The target was a TonB family protein from Burkholderiaceae.

Target sequence: MQVSAPKNVPTLQCNFVKPDYPSMSRRRGESGTAYIHFVVGVTGKIESVDLEKSSGYPRLDDAARDAMRSTTCRPYIENGQAIRAARTQPYNFGLTD

Starting antibody Fv, numbered sequentially along each chain: VH: QVQLQESGPGLVKPSETLSLTCTVSGFIVSRYQWHWVRQAPGKGLEWLGVIRPGGSTTYNTPFTSRLTISVDTSKNQFSLKLSSVTAADTAVYYCAREEGDSFDHWGQGTLVTVSS VL: EIVLTQSPDFQSVTPKEKVTITCRASQSVIMALHWYQQKPDQSPKLLIKHAEYLESGIPSRFSGSGSGTDFTLTINSLEAEDAATYYCQQNYDKISTFGQGTKLEIK

This is the structural model for those sequences.
Amino acid sequence: MQVSAPKNVPTLQCNFVKPDYPSMSRRRGESGTAYIHFVVGVTGKIESVDLEKSSGYPRLDDAARDAMRSTTCRPYIENGQAIRAARTQPYNFGLTD
Amino acid sequence: QVQLQESGPGLVKPSETLSLTCTVSGFIVSRYQWHWVRQAPGKGLEWLGVIRPGGSTTYNTPFTSRLTISVDTSKNQFSLKLSSVTAADTAVYYCAREEGDSFDHWGQGTLVTVSS
Amino acid sequence: EIVLTQSPDFQSVTPKEKVTITCRASQSVIMALHWYQQKPDQSPKLLIKHAEYLESGIPSRFSGSGSGTDFTLTINSLEAEDAATYYCQQNYDKISTFGQGTKLEIK
């Protein structure tokens, strides 16, 4: 059986995990938004996690990837069938004063 | 409370330099990205430029030769200078804070009229 | 430069109606698309960030959707105080841009 390419979809039902703000990044004043592209398989498992746009800091980008890997999603159903689905998730790391 | 307040002359003569200051309270000016946006009467929003922590800037293409954005950390302010102004530079000028890629705090705006 | 084109430019609407405003980017901005409301003689106010995330304090009748190049702002059951001009903004590129605006008026 041939595995079909994932479809970019307008919404996905996921329990997105809030990333841990790395302590060194907080101390160094590092902030930004990482954009993570992810694929949800037909079972609802995260099949891939890719950095689509960096926050500007590798430590923040890694925290965002880790949060996405811990995320659970429902399978995306189209025409009564689960399909592989993809979307991009923003992860914002903001400093507080 | 967090507030941004634009200040400067409301009238500037053609060919002179438009100079504005944004006074920031509630945030440390050196920690965030700060933007200038303007709006000509009856027109839409026009992004002018940004200054980042560490002092680097990016300016919108039409303004690269005329625009300077700077920070004064001792006064917790950032500023705009636009040289060689014409009537086309008449607008309300806004300062804004970037947080998480969007502009979550805006000043009230100040009208600058370029007229002889 | 990434050009954002809004539609419609202007709309006269009746209270309680559903309103849809679109924003089309000339190239993908992924989810880095934000919506602002500007009432007459006021500063812009952030409504929605990253295409779909409602800013704190914004009424739930506002929602956003889309990714890539096509984005929508929806107002479910319009209220009189929603008469304003609405702008989309991308800050994906080093040079940020705004859409030309969509003015909503109440009939």

All structures and outcomes described here were computed rather than measured.

The first design placed tyrosine in place of light Met31, which had rested against target Thr88, and glutamine in place of light Glu52, which had formed a salt bridge with target Arg87. Relative to the starting antibody, it was predicted to bind far worse. No reliable pose emerged. Added bulk or lost charge may have been responsible, but the edits were not separated.

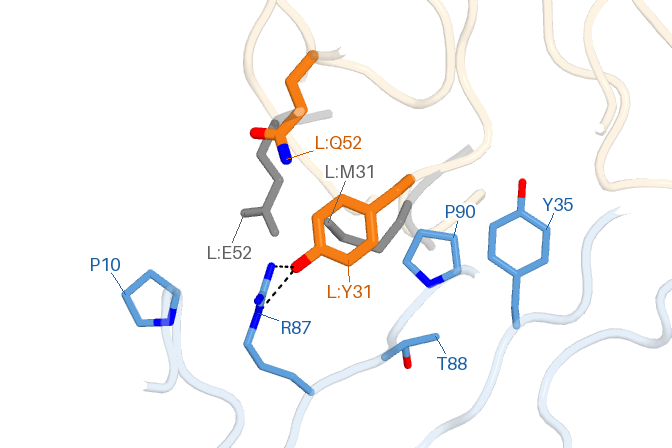
Tyrosine and glutamine in place of light Met31 and Glu52 (old side chains gray, new orange), with target Arg87 and Thr88 (blue). In every panel, a dashed line is a polar contact in that particular model; the text goes by what most predictions agree on, which may be fewer bonds.

Phenylalanine in place of heavy Tyr32 altered a residue that had touched and hydrogen-bonded to target Asp97. The edit gave improved predicted affinity, and this became the working design. The ring now lay against target Leu95, while heavy Arg31 lost its salt bridge to Asp97. Without its hydroxyl, the ring probably suited the nonpolar leucine better.

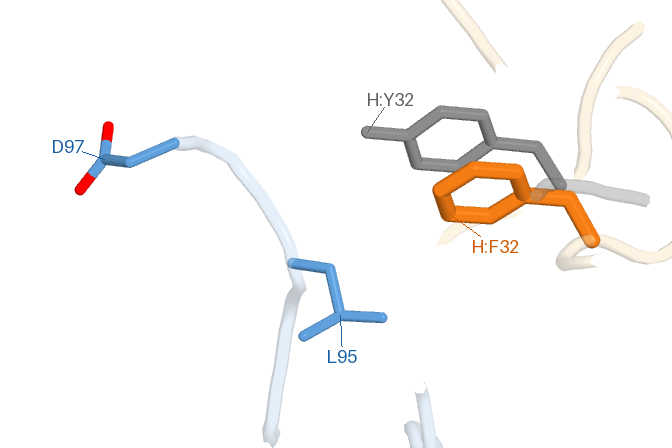
Phenylalanine in place of heavy Tyr32, with target Leu95 and Asp97.

Heavy Glu99, a hydrogen-bond partner of target Asn92, was next exchanged for tyrosine. With this edit, modelled affinity fell. The tyrosine contacted target Gly94 and Thr96 and hydrogen-bonded to the latter, which apparently did not compensate for the carboxylate. Glutamate was kept.

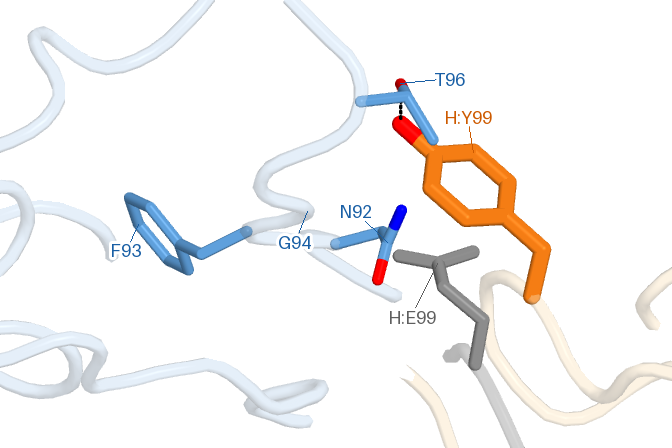
Tyrosine in place of heavy Glu99, with target Asn92, Gly94 and Thr96.

Glutamate in place of light Tyr53 changed a residue that had hydrogen-bonded to target Gln89 and leaned on target Pro90. This binder was expected to hold about as well as the working design, which was retained. Glutamate found no lasting partner, and light His50 lost its hydrogen bond to target Tyr35. Heavy Arg31 and Phe32 gained contacts with target Asp97, perhaps offsetting these losses.

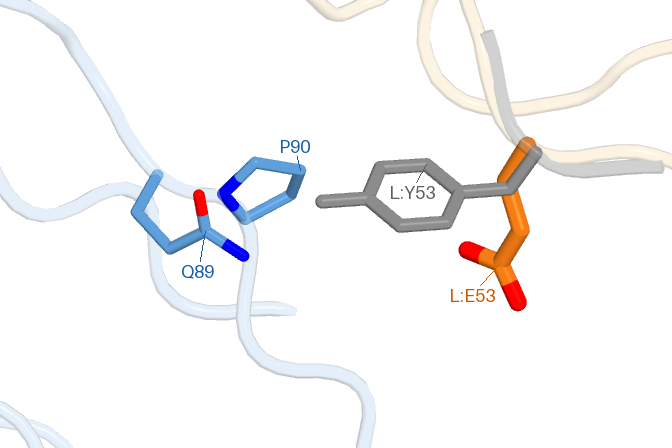
Glutamate in place of light Tyr53, with target Gln89 and Pro90.

Heavy Asp101 had touched and hydrogen-bonded to target Tyr35. When tyrosine was introduced in its place, predicted binding was greatly weakened, and the edit was dropped. The complex could not be modelled with confidence, possibly because a second aromatic ring did not fit beside Tyr35.

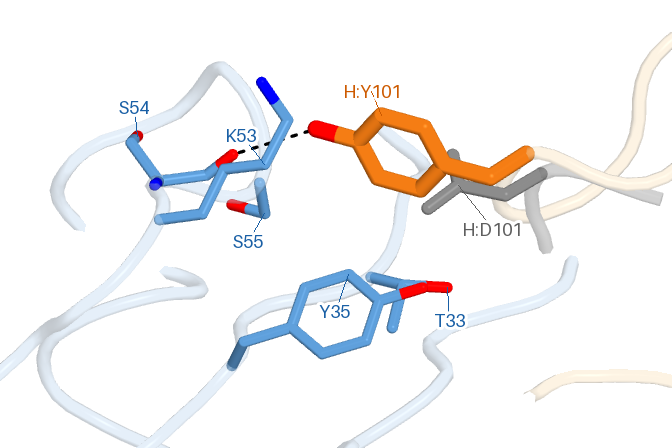
Tyrosine in place of heavy Asp101, with target Thr33 and Tyr35.

The next design had tryptophan in place of light Tyr92, which had lain against target Lys53 and made a backbone hydrogen bond to it. Relative to the working design, it was predicted to bind far worse and was discarded. No dependable pose was available, although the larger indole may have crowded the site.

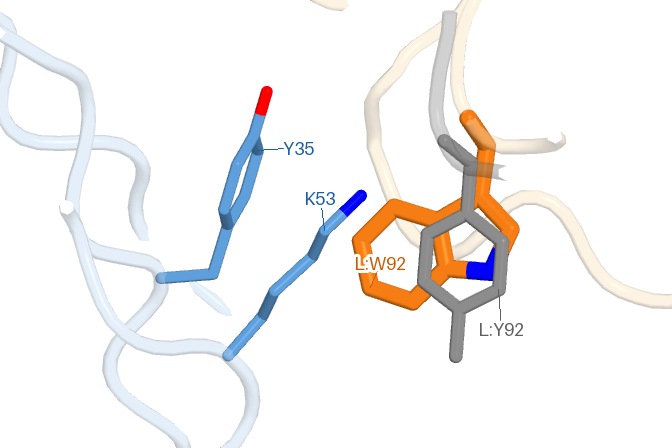
Tryptophan in place of light Tyr92, with target Tyr35 and Lys53.

Valine in place of heavy Phe32 shortened the side chain that had met target Leu95. The edit left computed affinity roughly conserved and was not adopted. Valine only grazed target Ser31, but heavy Phe27 reached target Asp97 and heavy Arg31 regained its salt bridge there, which may have balanced the missing ring.

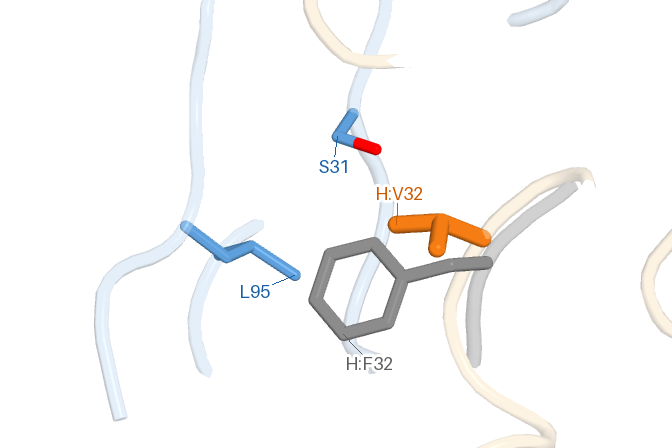
Valine in place of heavy Phe32, with target Ser31 and Leu95.

Proline was then tried in place of heavy Gly100, which had brushed target Thr33 and Asn92. Predicted affinity held about steady, and glycine was kept. Proline settled against target Ser31 and Gly32, while light Met31 and His50 reached target Arg87 and Thr33, respectively. These gains perhaps offset the lost bond from heavy Glu99 to Asn92 and the lost packing of His50 against target Tyr35.

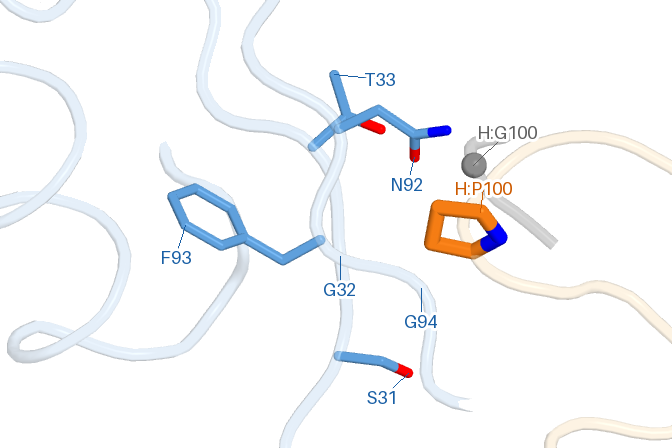
Proline in place of heavy Gly100, with target Ser31, Gly32 and Thr33.

Another design combined tyrosine in place of heavy Asp101 with methionine in place of light His50. Both original residues had touched and hydrogen-bonded to target Tyr35, and the histidine had also met target Pro90. This binder was expected to attach far more weakly than the working design and was set aside. Its pose was uncertain. The tyrosine alone had already caused a large loss, which methionine did not rescue.

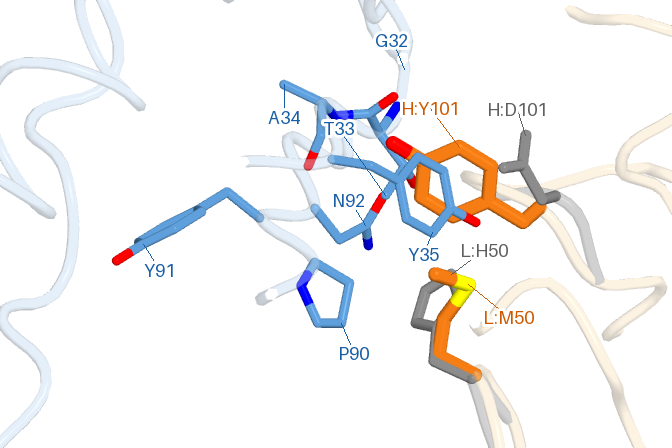
Tyrosine and methionine in place of heavy Asp101 and light His50, laid onto the earlier design's pose, with target Tyr35 and Pro90.

Heavy Arg97 had made no persistent target contact. When tyrosine was introduced in its place, modelled binding was weakened, so arginine stayed. The tyrosine and heavy Phe27 both met target Thr96, while heavy Glu99 left target Asn92 for Gly94 and the Leu95 backbone. The arginine may have helped indirectly by shaping its loop.

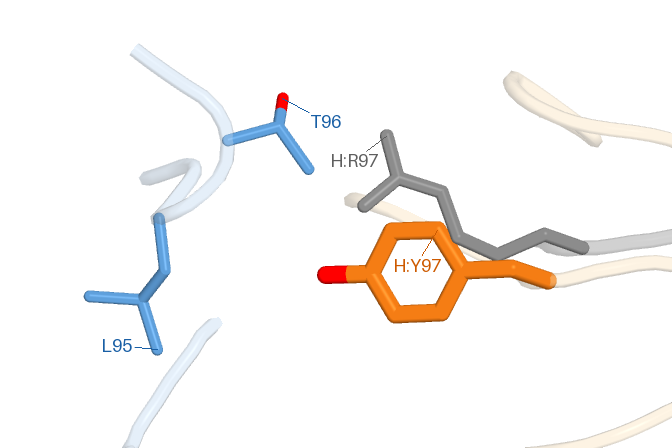
Tyrosine in place of heavy Arg97, with target Leu95 and Thr96.

Serine in place of heavy Glu99 put a small, neutral residue at the position that had bonded to target Asn92. With it, predicted affinity fell, and glutamate was again kept. Serine only skimmed target Asn92, Gly94 and Leu95. Despite new contacts with target Thr33, Thr88 and Pro90, heavy Asp101 and light His50 lost their hydrogen bonds to target Tyr35. Since both large and small neutral replacements fared worse, the acidic group probably mattered.

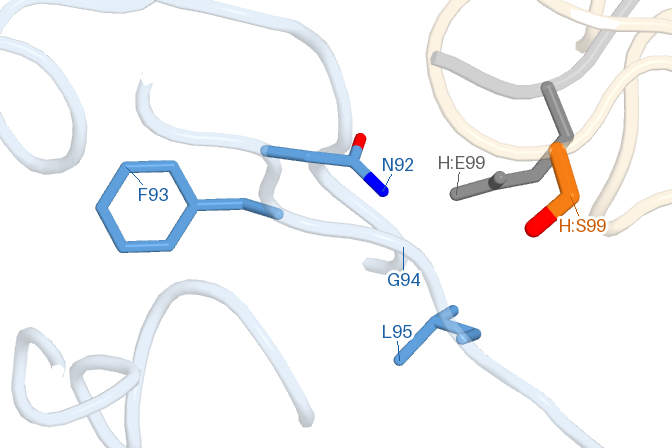
Serine in place of heavy Glu99, with target Asn92, Gly94 and Leu95.

Histidine in place of heavy Phe32 made the ring beside target Leu95 smaller and more polar. The edit gave improved computed affinity and entered the working design. Histidine touched both Leu95 and target Asp97. Heavy Ile28 and Arg31 also closed against Asp97, the former adding a backbone-to-backbone hydrogen bond, although light Tyr53 left target Pro90. A compact polar ring plausibly suited this mix of nonpolar and charged neighbours.

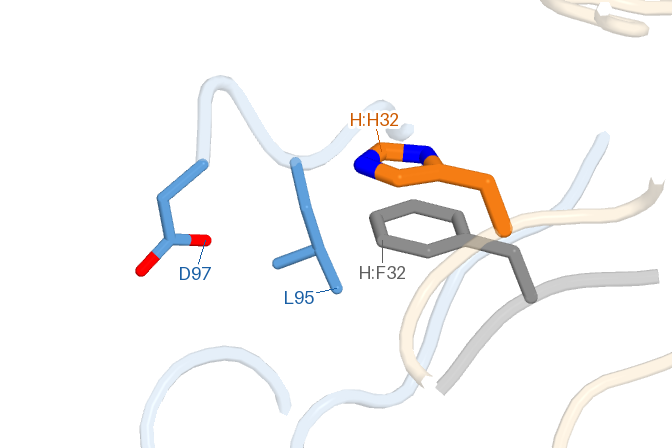
Histidine in place of heavy Phe32, with target Leu95 and Asp97.

Serine in place of heavy Ile28 and tyrosine in place of heavy His32 changed two of the residues around target Asp97. Relative to the working design, the pair was predicted to bind far worse and was rejected. Serine made no stable contact, tyrosine hydrogen-bonded to the target Leu95 backbone, and heavy Phe27 met Asp97. Losing the earlier hold on Asp97 was a likely cause, though each edit's share was unresolved.

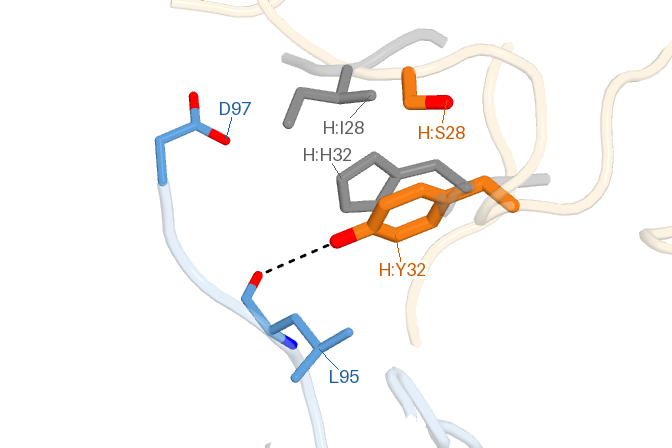
Serine and tyrosine in place of heavy Ile28 and His32, with target Leu95 and Asp97.

Aspartate in place of heavy Glu99 was combined with glycine in place of heavy Asp101. The old residues had hydrogen-bonded to target Asn92 and Tyr35, respectively. This binder was expected to hold better than the working design and replaced it. Aspartate kept the Asn92 bond, whereas glycine had no steady partner and light His50 lost its packing against Tyr35. New hydrogen bonds joined the heavy Gly100 backbone to target Thr33 and heavy Arg31 to the target Arg26 backbone, and heavy Phe27 met target Thr96. Together, the smaller residues may have let the loop seat more closely.

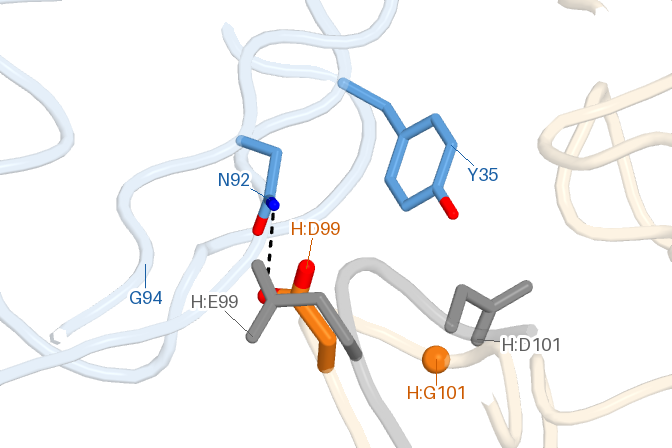
Aspartate and glycine in place of heavy Glu99 and Asp101, with target Tyr35 and Asn92.

Heavy Gly100 now bonded to target Thr33 through its backbone. When histidine was introduced in its place, predicted binding was greatly weakened, and no trustworthy pose remained. Because proline had been tolerated, albeit in an earlier loop sequence, bulk seemed a likelier cause than lost flexibility.

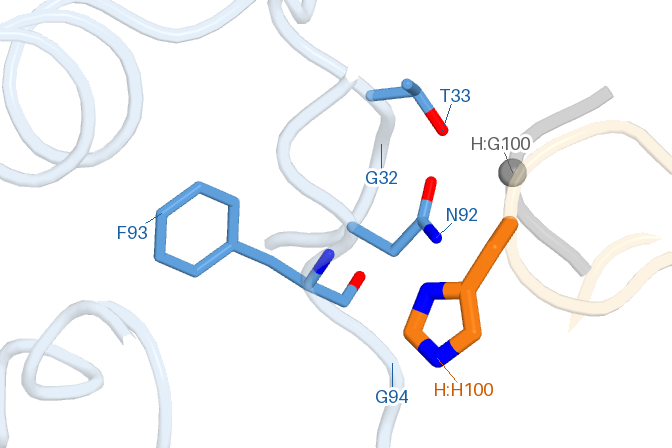
Histidine in place of heavy Gly100, with target Gly32, Thr33 and Asn92.

The best design overall thus carried three heavy-chain edits: histidine in place of Tyr32, aspartate in place of Glu99 and glycine in place of Asp101. It had a confidently modelled interface and was predicted to bind far better than the starting antibody.

Final sequence: VH: QVQLQESGPGLVKPSETLSLTCTVSGFIVSRHQWHWVRQAPGKGLEWLGVIRPGGSTTYNTPFTSRLTISVDTSKNQFSLKLSSVTAADTAVYYCAREDGGSFDHWGQGTLVTVSS VL: EIVLTQSPDFQSVTPKEKVTITCRASQSVIMALHWYQQKPDQSPKLLIKHAEYLESGIPSRFSGSGSGTDFTLTINSLEAEDAATYYCQQNYDKISTFGQGTKLEIK

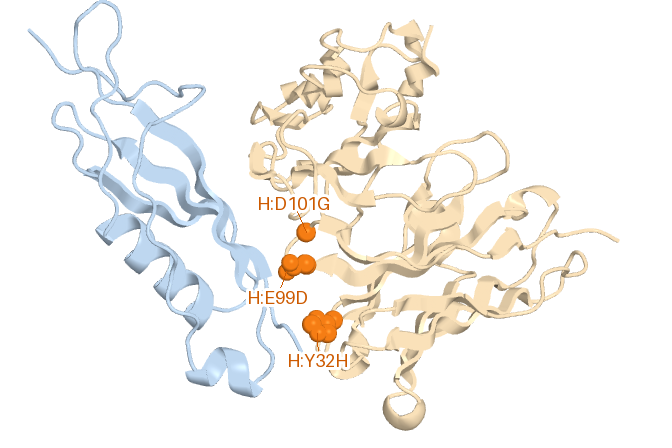
The whole final complex, with the target pale blue, the binder pale orange and the changed side chains as orange spheres.

The predictions favored a binder that engaged the target with both chains. In the heavy chain, they favored a compact polar ring at position 32 against target Leu95 and Asp97, supported by Ile28 and Arg31. They also preferred arginine at 97, an acid at 99 facing target Asn92, and small residues at 100 and 101. In the light chain, the favored design surrounded target Tyr35 with nonpolar Ile30, Met31 and Ala32 and hydrogen-bonding His50. It also paired acidic light Glu52 with target Arg87 and light Tyr92 with target Lys53, whereas light Tyr53 tolerated glutamate. The predictions disfavored aromatic residues at heavy 97 and 99 to 101, loss of the acid at heavy 99, and a larger ring at light 92.